Client: What is the target, and where does the antibody sit on it?

Consultant: It is a DUF3718 domain-containing protein from Ferrimonas, possibly just one domain. The modelled site centres on a loop and a strand near its C-terminus. All structures here are models, and binding effects are predicted from them, not measured.

Client: Here is the target sequence: MKTLLLASAVLMTTTVGATEFVAADNSRETKLCMAAATANTLQMNVAIDRSGYKLQSIARGIACNDEPINFFAARYNDDQRVVDRLNRHSRTKAKVNITDLARNENKTIIIGGSAVQ

The starting antibody Fv, numbered sequentially along each chain, is: VH: QVQLVQSGAEVKKPGSSVKVSCKASGGTFGFQRFSWVRQAPGQGLEWMGWILPIVGTTNYAQKFQGRVIITADESSNTAYMELNSLKSEDTAVYYCAKHATPSDLDDDPNSYLIIDIWGQGTMVTVSS VL: DIVLTQTPLSLPVSLGDQASISCRSSQSLSEKVSVNLLHWYLQKPGQSPKLLIYKASNRASGVPDRFSGSGSGTDFTLKISRVEAEDLGVYFCSQVSLGPTYTFGAGTKLELK

The predicted pose of the binder on its target:
Amino acid sequence: MKTLLLASAVLMTTTVGATEFVAADNSRETKLCMAAATANTLQMNVAIDRSGYKLQSIARGIACNDEPINFFAARYNDDQRVVDRLNRHSRTKAKVNITDLARNENKTIIIGGSAVQ
Amino acid sequence: QVQLVQSGAEVKKPGSSVKVSCKASGGTFGFQRFSWVRQAPGQGLEWMGWILPIVGTTNYAQKFQGRVIITADESSNTAYMELNSLKSEDTAVYYCAKHATPSDLDDDPNSYLIIDIWGQGTMVTVSS
Amino acid sequence: DIVLTQTPLSLPVSLGDQASISCRSSQSLSEKVSVNLLHWYLQKPGQSPKLLIYKASNRASGVPDRFSGSGSGTDFTLKISRVEAEDLGVYFCSQVSLGPTYTFGAGTKLELK
């Protein structure tokens, strides 16, 4: 008798305050977008290193929920150092918006990342 | 307001291919996700795939994997869907549709997942 | 794949009637994520679909308040409190699976008796 064990895909979920961030898939682009929304600067460094992308390639070539990763980070990440680092390597600088941070309350946000091929 | 205008109706023979165009006006084309959805006569809607033009990434429904090619041309603000190896059961109206942005849906951060504005549709008839 | 089953497939009404349309999913839409990505569209005769309700209960811009959506998990309902002539057509529910990927119900035709 042959038993086939099927591993279910595990969604990565990270909670920051009352907001739940859920990864839409297992791609390295989505993992970078999860970090861009939720990581502090040390965690972001680890995420970048594990991605196999160079920082400039990330800052210029990754879209998160259909916007550039630096704009996405500016919207959701409260660690300004993460936002500033992505901005320095991006083609267009994202403005930090305190109003956008205030709108990030008691929600589930599904994060999907994509890369320029 | 974003508007989507599709190419005209086509009549095709089995085994051939069709390429339908979808020209977008309004909004920022590259950051708008576009889906293709078809509707066979008297039947429901069937999602085929999407493209995000700024990065060129696609995702295809498993049923169409290997037969569908979705592309975009930012210089002309036009998305394309090509369906190969046509069969009579591919007779349908083919819609392009854009996904919402947060500004479309009360600043909802999940708006990119929601199909919002649809083109007028393109009838493709496959008959011998 | 998540299957959406709509009932009824045809709903004959008189103008001014209340109408209720059901959409049942083969799997809970709120088990893996804490949001119901279930949407309703109206396709009027000869037209393309238009978004009515997103995330189970939110009306899209310009949709009259006689339309309301409710439900969670596996069972969802669209209600029209007083049917008008412009409400006639085919109603589809739609869901988003992660990936993202999409499926639609078979539709419910709202038509005059």

The first trial is light-chain P100L. How does it compare with the reference, our best design so far?

Consultant: It ranks about the same. In CDR-L3, proline makes no lasting contact and leucine only grazes target Ala24. The starting design stays the reference.

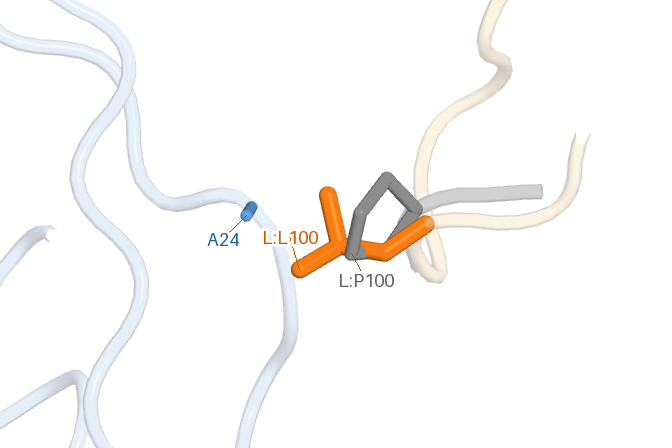
Light-chain P100L near target Ala24, with the old side chain gray, the new one orange and target residues blue. Each close-up shows one of several predicted models, with close polar atoms joined by dashes; the text counts only contacts that most of the models share.

Client: What about heavy-chain I54P/L113V?

Consultant: The pair ranks lower and is dropped. In CDR-H2, proline loses a faint touch on target Val116. In CDR-H3, the shorter valine gives up leucine's contact with target Ile110. Either loss could be responsible.

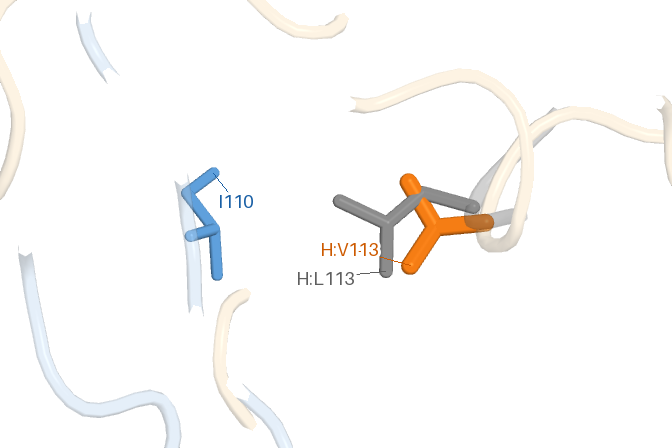
Heavy-chain L113V beside target Ile110.

Client: And heavy-chain F31Y with light-chain P100L?

Consultant: This outperforms in silico and becomes the reference. Tyrosine in CDR-H1 lies against target Glu67 and Pro68, as phenylalanine does, while light-chain Leu100 now rests on target Ala24. P100L alone is neutral, which points to tyrosine or the combination. A hydroxyl may suit this acidic loop, though no new hydrogen bond appears.

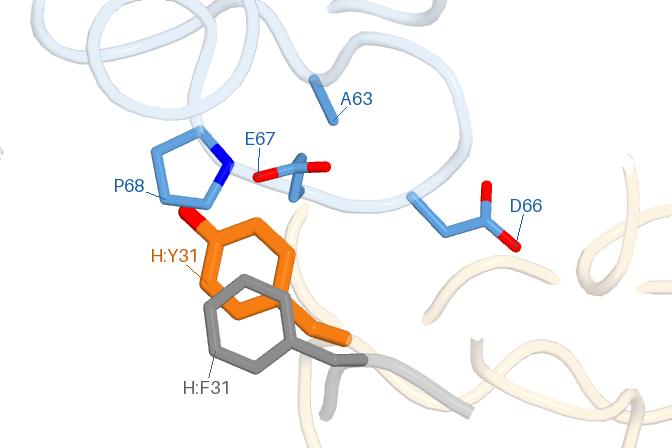
Heavy-chain F31Y with target Ala63, Asp66, Glu67 and Pro68.

Client: How does heavy-chain Y112S with light-chain V35Y fare?

Consultant: It ranks far lower and is discarded. Tyr112 in CDR-H3 nestles among target Asn65, Asp66 and Ile110, hydrogen-bonding to Asn65 and the backbone of Ile110 and Gly112. Val35 in CDR-L1 also meets Ile110. The variant cannot be placed reliably, so a cavity left by serine or crowding by the new tyrosine is only a guess.

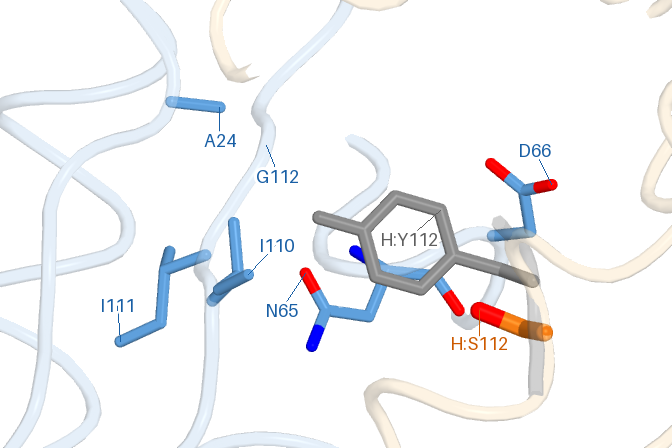
Heavy-chain Y112S laid onto the earlier design's pose, with target Asn65, Asp66, Ile110 and Gly112.

Client: What does heavy-chain L113G with light-chain L98I do?

Consultant: It is predicted to diminish binding sharply, so the reference stands. Glycine removes the side chain covering target Ile110, and isoleucine reshapes the CDR-L3 residue touching target Leu11. Both could disturb hydrophobic packing, but no dependable pose emerges.

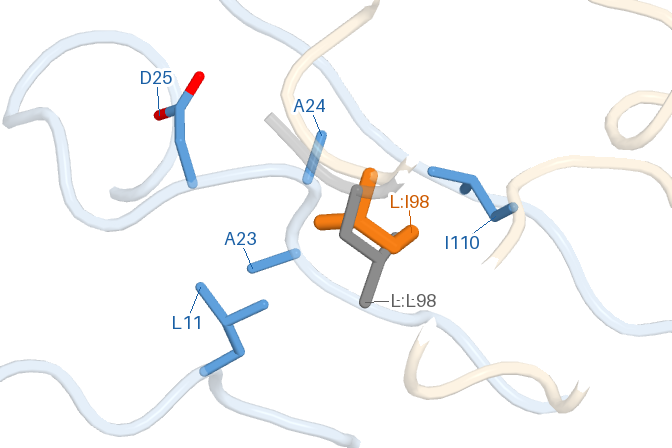
Light-chain L98I laid onto the earlier design's pose, with target Leu11, Ala24 and Ile110.

Client: And heavy-chain T57L/Y112M?

Consultant: It underperforms badly in silico and is set aside. Thr57 in CDR-H2 touches target Ser114 and hydrogen-bonds to the Ala115 backbone. Leucine has no hydroxyl, and flexible methionine lacks the flat ring of Tyr112. The resulting pose is too uncertain to interpret.

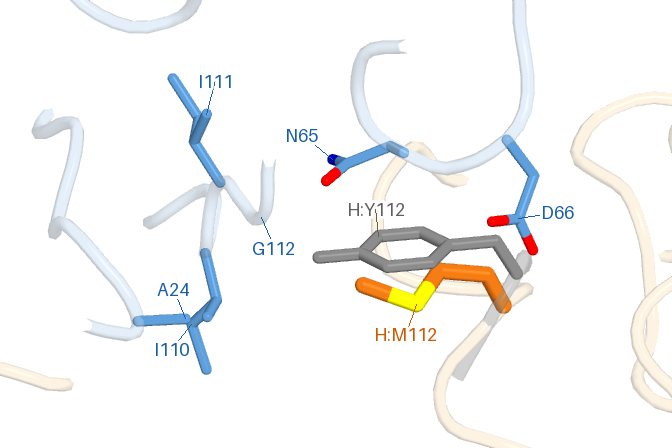
Heavy-chain Y112M with target Asn65, Asp66, Ile110 and Gly112.

Client: What happens with heavy-chain Y31N/L113F?

Consultant: It ranks lower and is not kept. Asparagine merely brushes target Asp66, abandoning Glu67 and Pro68. Phenylalanine still meets target Ile110, but neighbouring heavy-chain Tyr112 loses its hydrogen bonds to Asn65 and Ile110. Contacts gained elsewhere apparently do not compensate.

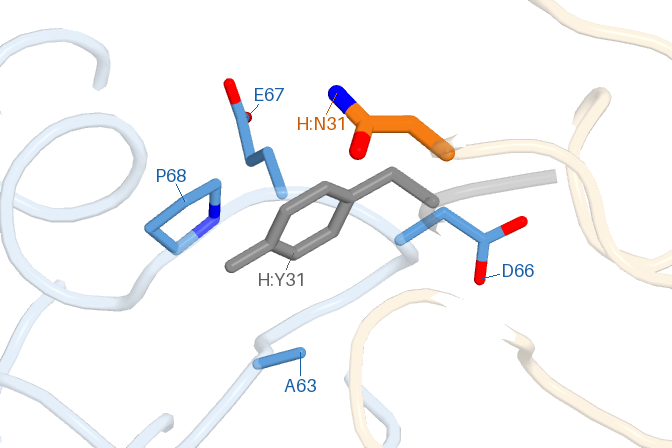
Heavy-chain Y31N with target Asp66, Glu67 and Pro68.

Client: How about heavy-chain Y112D with light-chain K32N?

Consultant: The pair ranks much lower, with no trustworthy pose, and is dropped. Lys32 in CDR-L1 has no stable contact to lose, so suspicion falls on aspartate, which removes the ring and could put negative charge beside target Asp66.

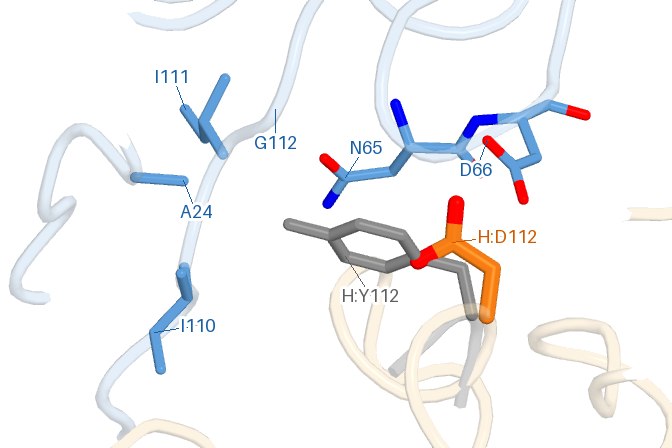
Heavy-chain Y112D laid onto the earlier design's pose, with target Asn65, Asp66, Ile110 and Gly112.

Client: And light-chain K32S/S34Q?

Consultant: Predicted binding is essentially unchanged, and the reference stays. Position 32 remains off the target, while glutamine gives up Ser34's hydrogen bond to target Glu20 and its contact with Thr108. Those CDR-L1 interactions seem dispensable.

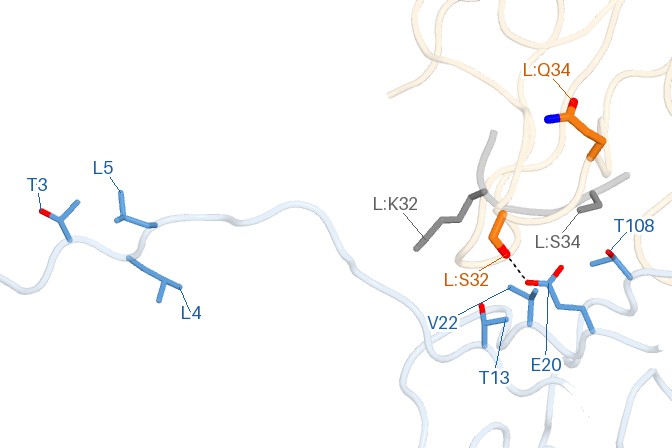
Light-chain K32S/S34Q with target residues including Glu20, Val22 and Thr108.

Client: What does heavy-chain V55L do?

Consultant: It is predicted to boost binding and is carried forward. Valine in CDR-H2 contacts target Ser114, Ala115 and Val116. Leucine keeps these, reaches Ala63 and gains a backbone-to-backbone hydrogen bond with Gln117. Its extra length probably fills this largely nonpolar patch better.

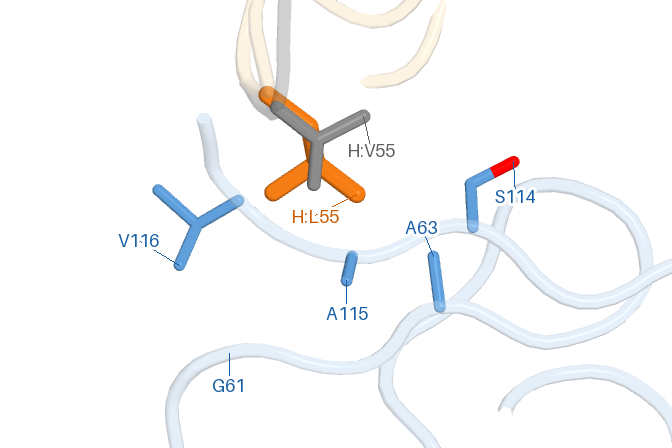
Heavy-chain V55L with target Ala63, Ser114, Ala115 and Val116.

Client: And heavy-chain P102L with light-chain N36L?

Consultant: Together they rank higher, giving a new reference. Neither original residue engages the target consistently. Leu102 in CDR-H3 just skims target Arg75, whereas Leu36 in CDR-L1 settles against target Thr108 and Ile110, and light-chain Leu37 joins it on Ile110. Better hydrophobic cover of the strand is plausible, but neither edit is tested alone.

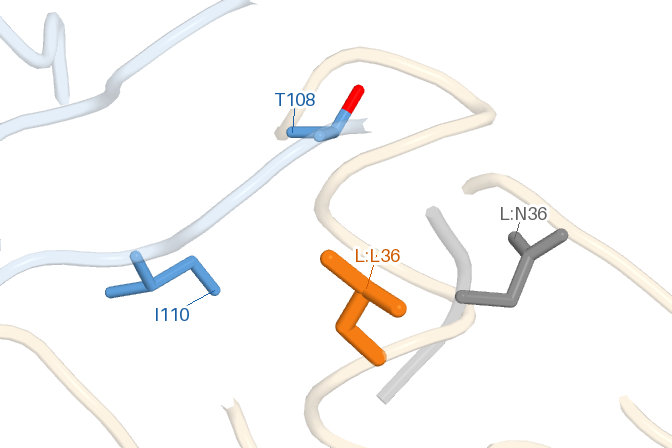
Light-chain N36L with target Thr108 and Ile110.

Client: What about heavy-chain L55I/N110Y?

Consultant: This underperforms severely in silico and is discarded. Isoleucine branches closer to the backbone than leucine and may fit the patch at target Ala63 less well. Bulky tyrosine replaces the CDR-H3 asparagine that hydrogen-bonds to the backbone of target Thr108 and Ile110. Without a credible pose, the cause stays open.

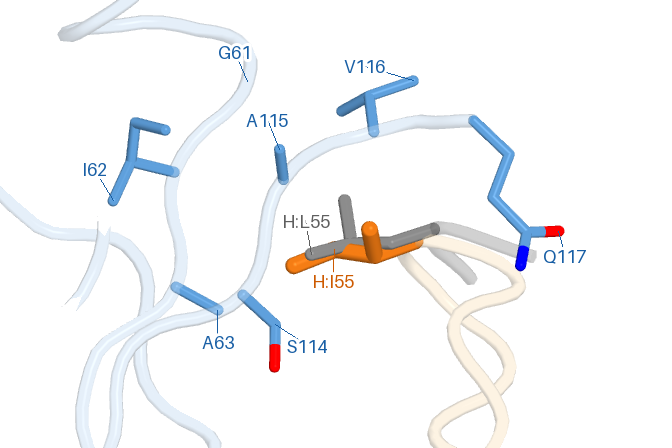
Heavy-chain L55I with target Ala63 and Ser114 through Gln117.

Client: How does heavy-chain Y112Q fare?

Consultant: It ranks far lower, so tyrosine stays. Glutamine reproduces none of tyrosine's hydrogen bonds and hardly reaches target Asp66. The pose shifts, and heavy-chain Tyr31 loses target Ala63, Asp66 and Glu67. This lone edit suggests position 112 helps seat the whole antibody.

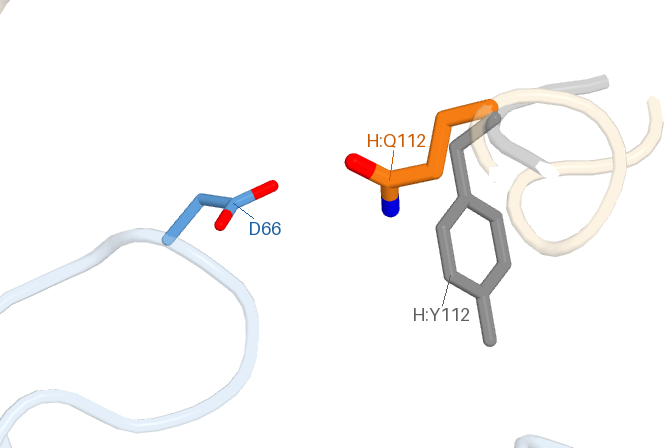
Heavy-chain Y112Q near target Asp66, with the old binder laid onto the new pose.

Client: And heavy-chain G56E/L113F?

Consultant: A large drop in binding is predicted, and the reference holds. Phenylalanine retains target Ile110, while position 56 in CDR-H2 trades a glancing touch on target Gln117 for one on Val116. Heavy-chain Thr57 loses its hydrogen bond to target Ala115, and heavy-chain Tyr112 its packing against Gly112. Replacing glycine may strain the loop, or phenylalanine may disturb its neighbour.

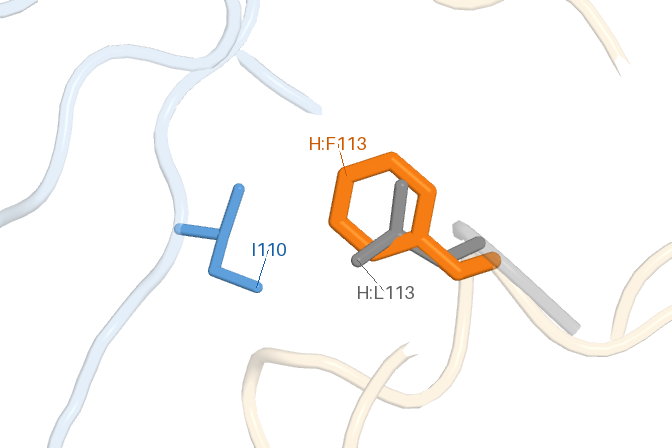
Heavy-chain L113F beside target Ile110.

Client: What about heavy-chain Y112F?

Consultant: It ranks about level, leaving the reference in place. Phenylalanine loses tyrosine's hydrogen bonds but still lies against target Asn65, Asp66 and Gly112. Set beside the glutamine result, this suggests the ring matters much more than the hydroxyl.

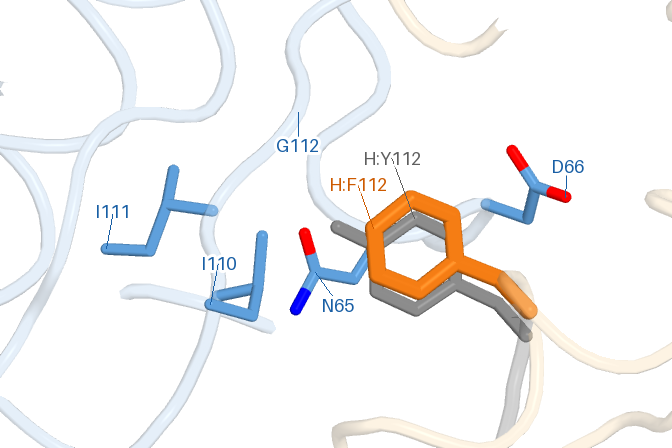
Heavy-chain Y112F with target Asn65, Asp66, Ile110 and Gly112.

Client: And light-chain S28Y?

Consultant: It performs much the same in silico and is not adopted. Serine in CDR-L1 skirts target Ser8 and Ala9, while tyrosine reaches Leu4. That peripheral contact appears to add little.

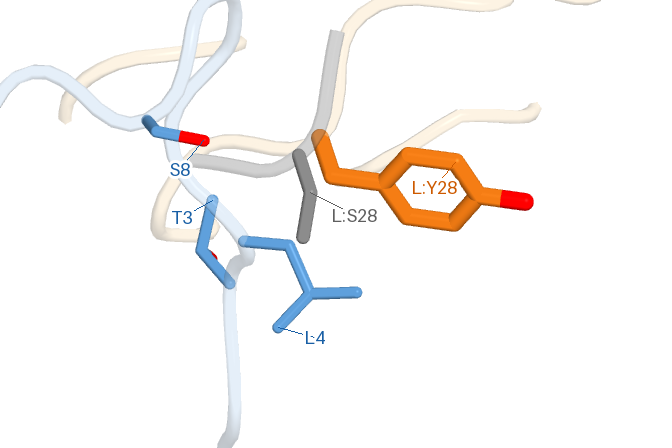
Light-chain S28Y with target Thr3, Leu4 and Ser8.

Client: Which design is best overall?

Consultant: The one carrying heavy-chain F31Y/V55L/P102L and light-chain N36L/P100L. It ranks far higher than the start, with a confidently modelled interface.

Its sequence is: VH: QVQLVQSGAEVKKPGSSVKVSCKASGGTFGYQRFSWVRQAPGQGLEWMGWILPILGTTNYAQKFQGRVIITADESSNTAYMELNSLKSEDTAVYYCAKHATLSDLDDDPNSYLIIDIWGQGTMVTVSS VL: DIVLTQTPLSLPVSLGDQASISCRSSQSLSEKVSVLLLHWYLQKPGQSPKLLIYKASNRASGVPDRFSGSGSGTDFTLKISRVEAEDLGVYFCSQVSLGLTYTFGAGTKLELK

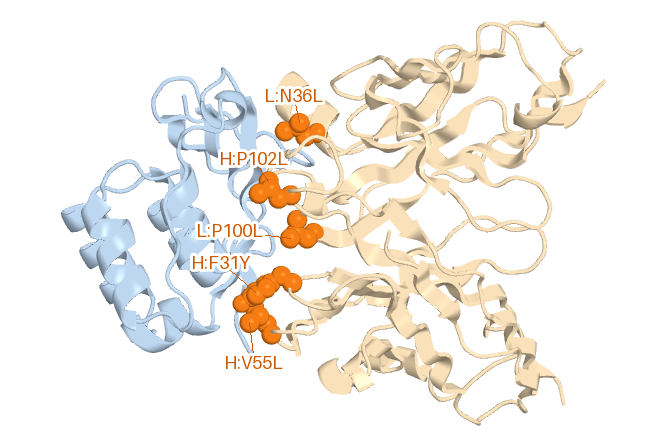
The final complex, with the target pale blue, the binder pale orange and side chains that differ from the start as orange spheres.

Client: So what does this target want from a binder?

Consultant: The predictions favor an aromatic ring, tyrosine or phenylalanine, at heavy-chain 112, between the target's Asn65 loop and Gly112 strand. They also favor heavy-chain Tyr31 along that loop and heavy-chain Leu55 between target Ala63 and Val116.

Around target Ile110, the best design uses leucines at heavy-chain 113 and light-chain 36 and 37. It retains heavy-chain Arg33's salt bridge to target Asp66, which no trial tests, and the hydrogen bonds from heavy-chain Thr57 and Asn110 to the target backbone. Light-chain 28, 32 and 34 look tolerant.

Above all, the predictions argue against removing the ring at heavy-chain 112. They also discourage shrinking or enlarging heavy-chain Leu113, or replacing heavy-chain Gly56, Thr57 or Asn110, though that evidence comes only from paired edits.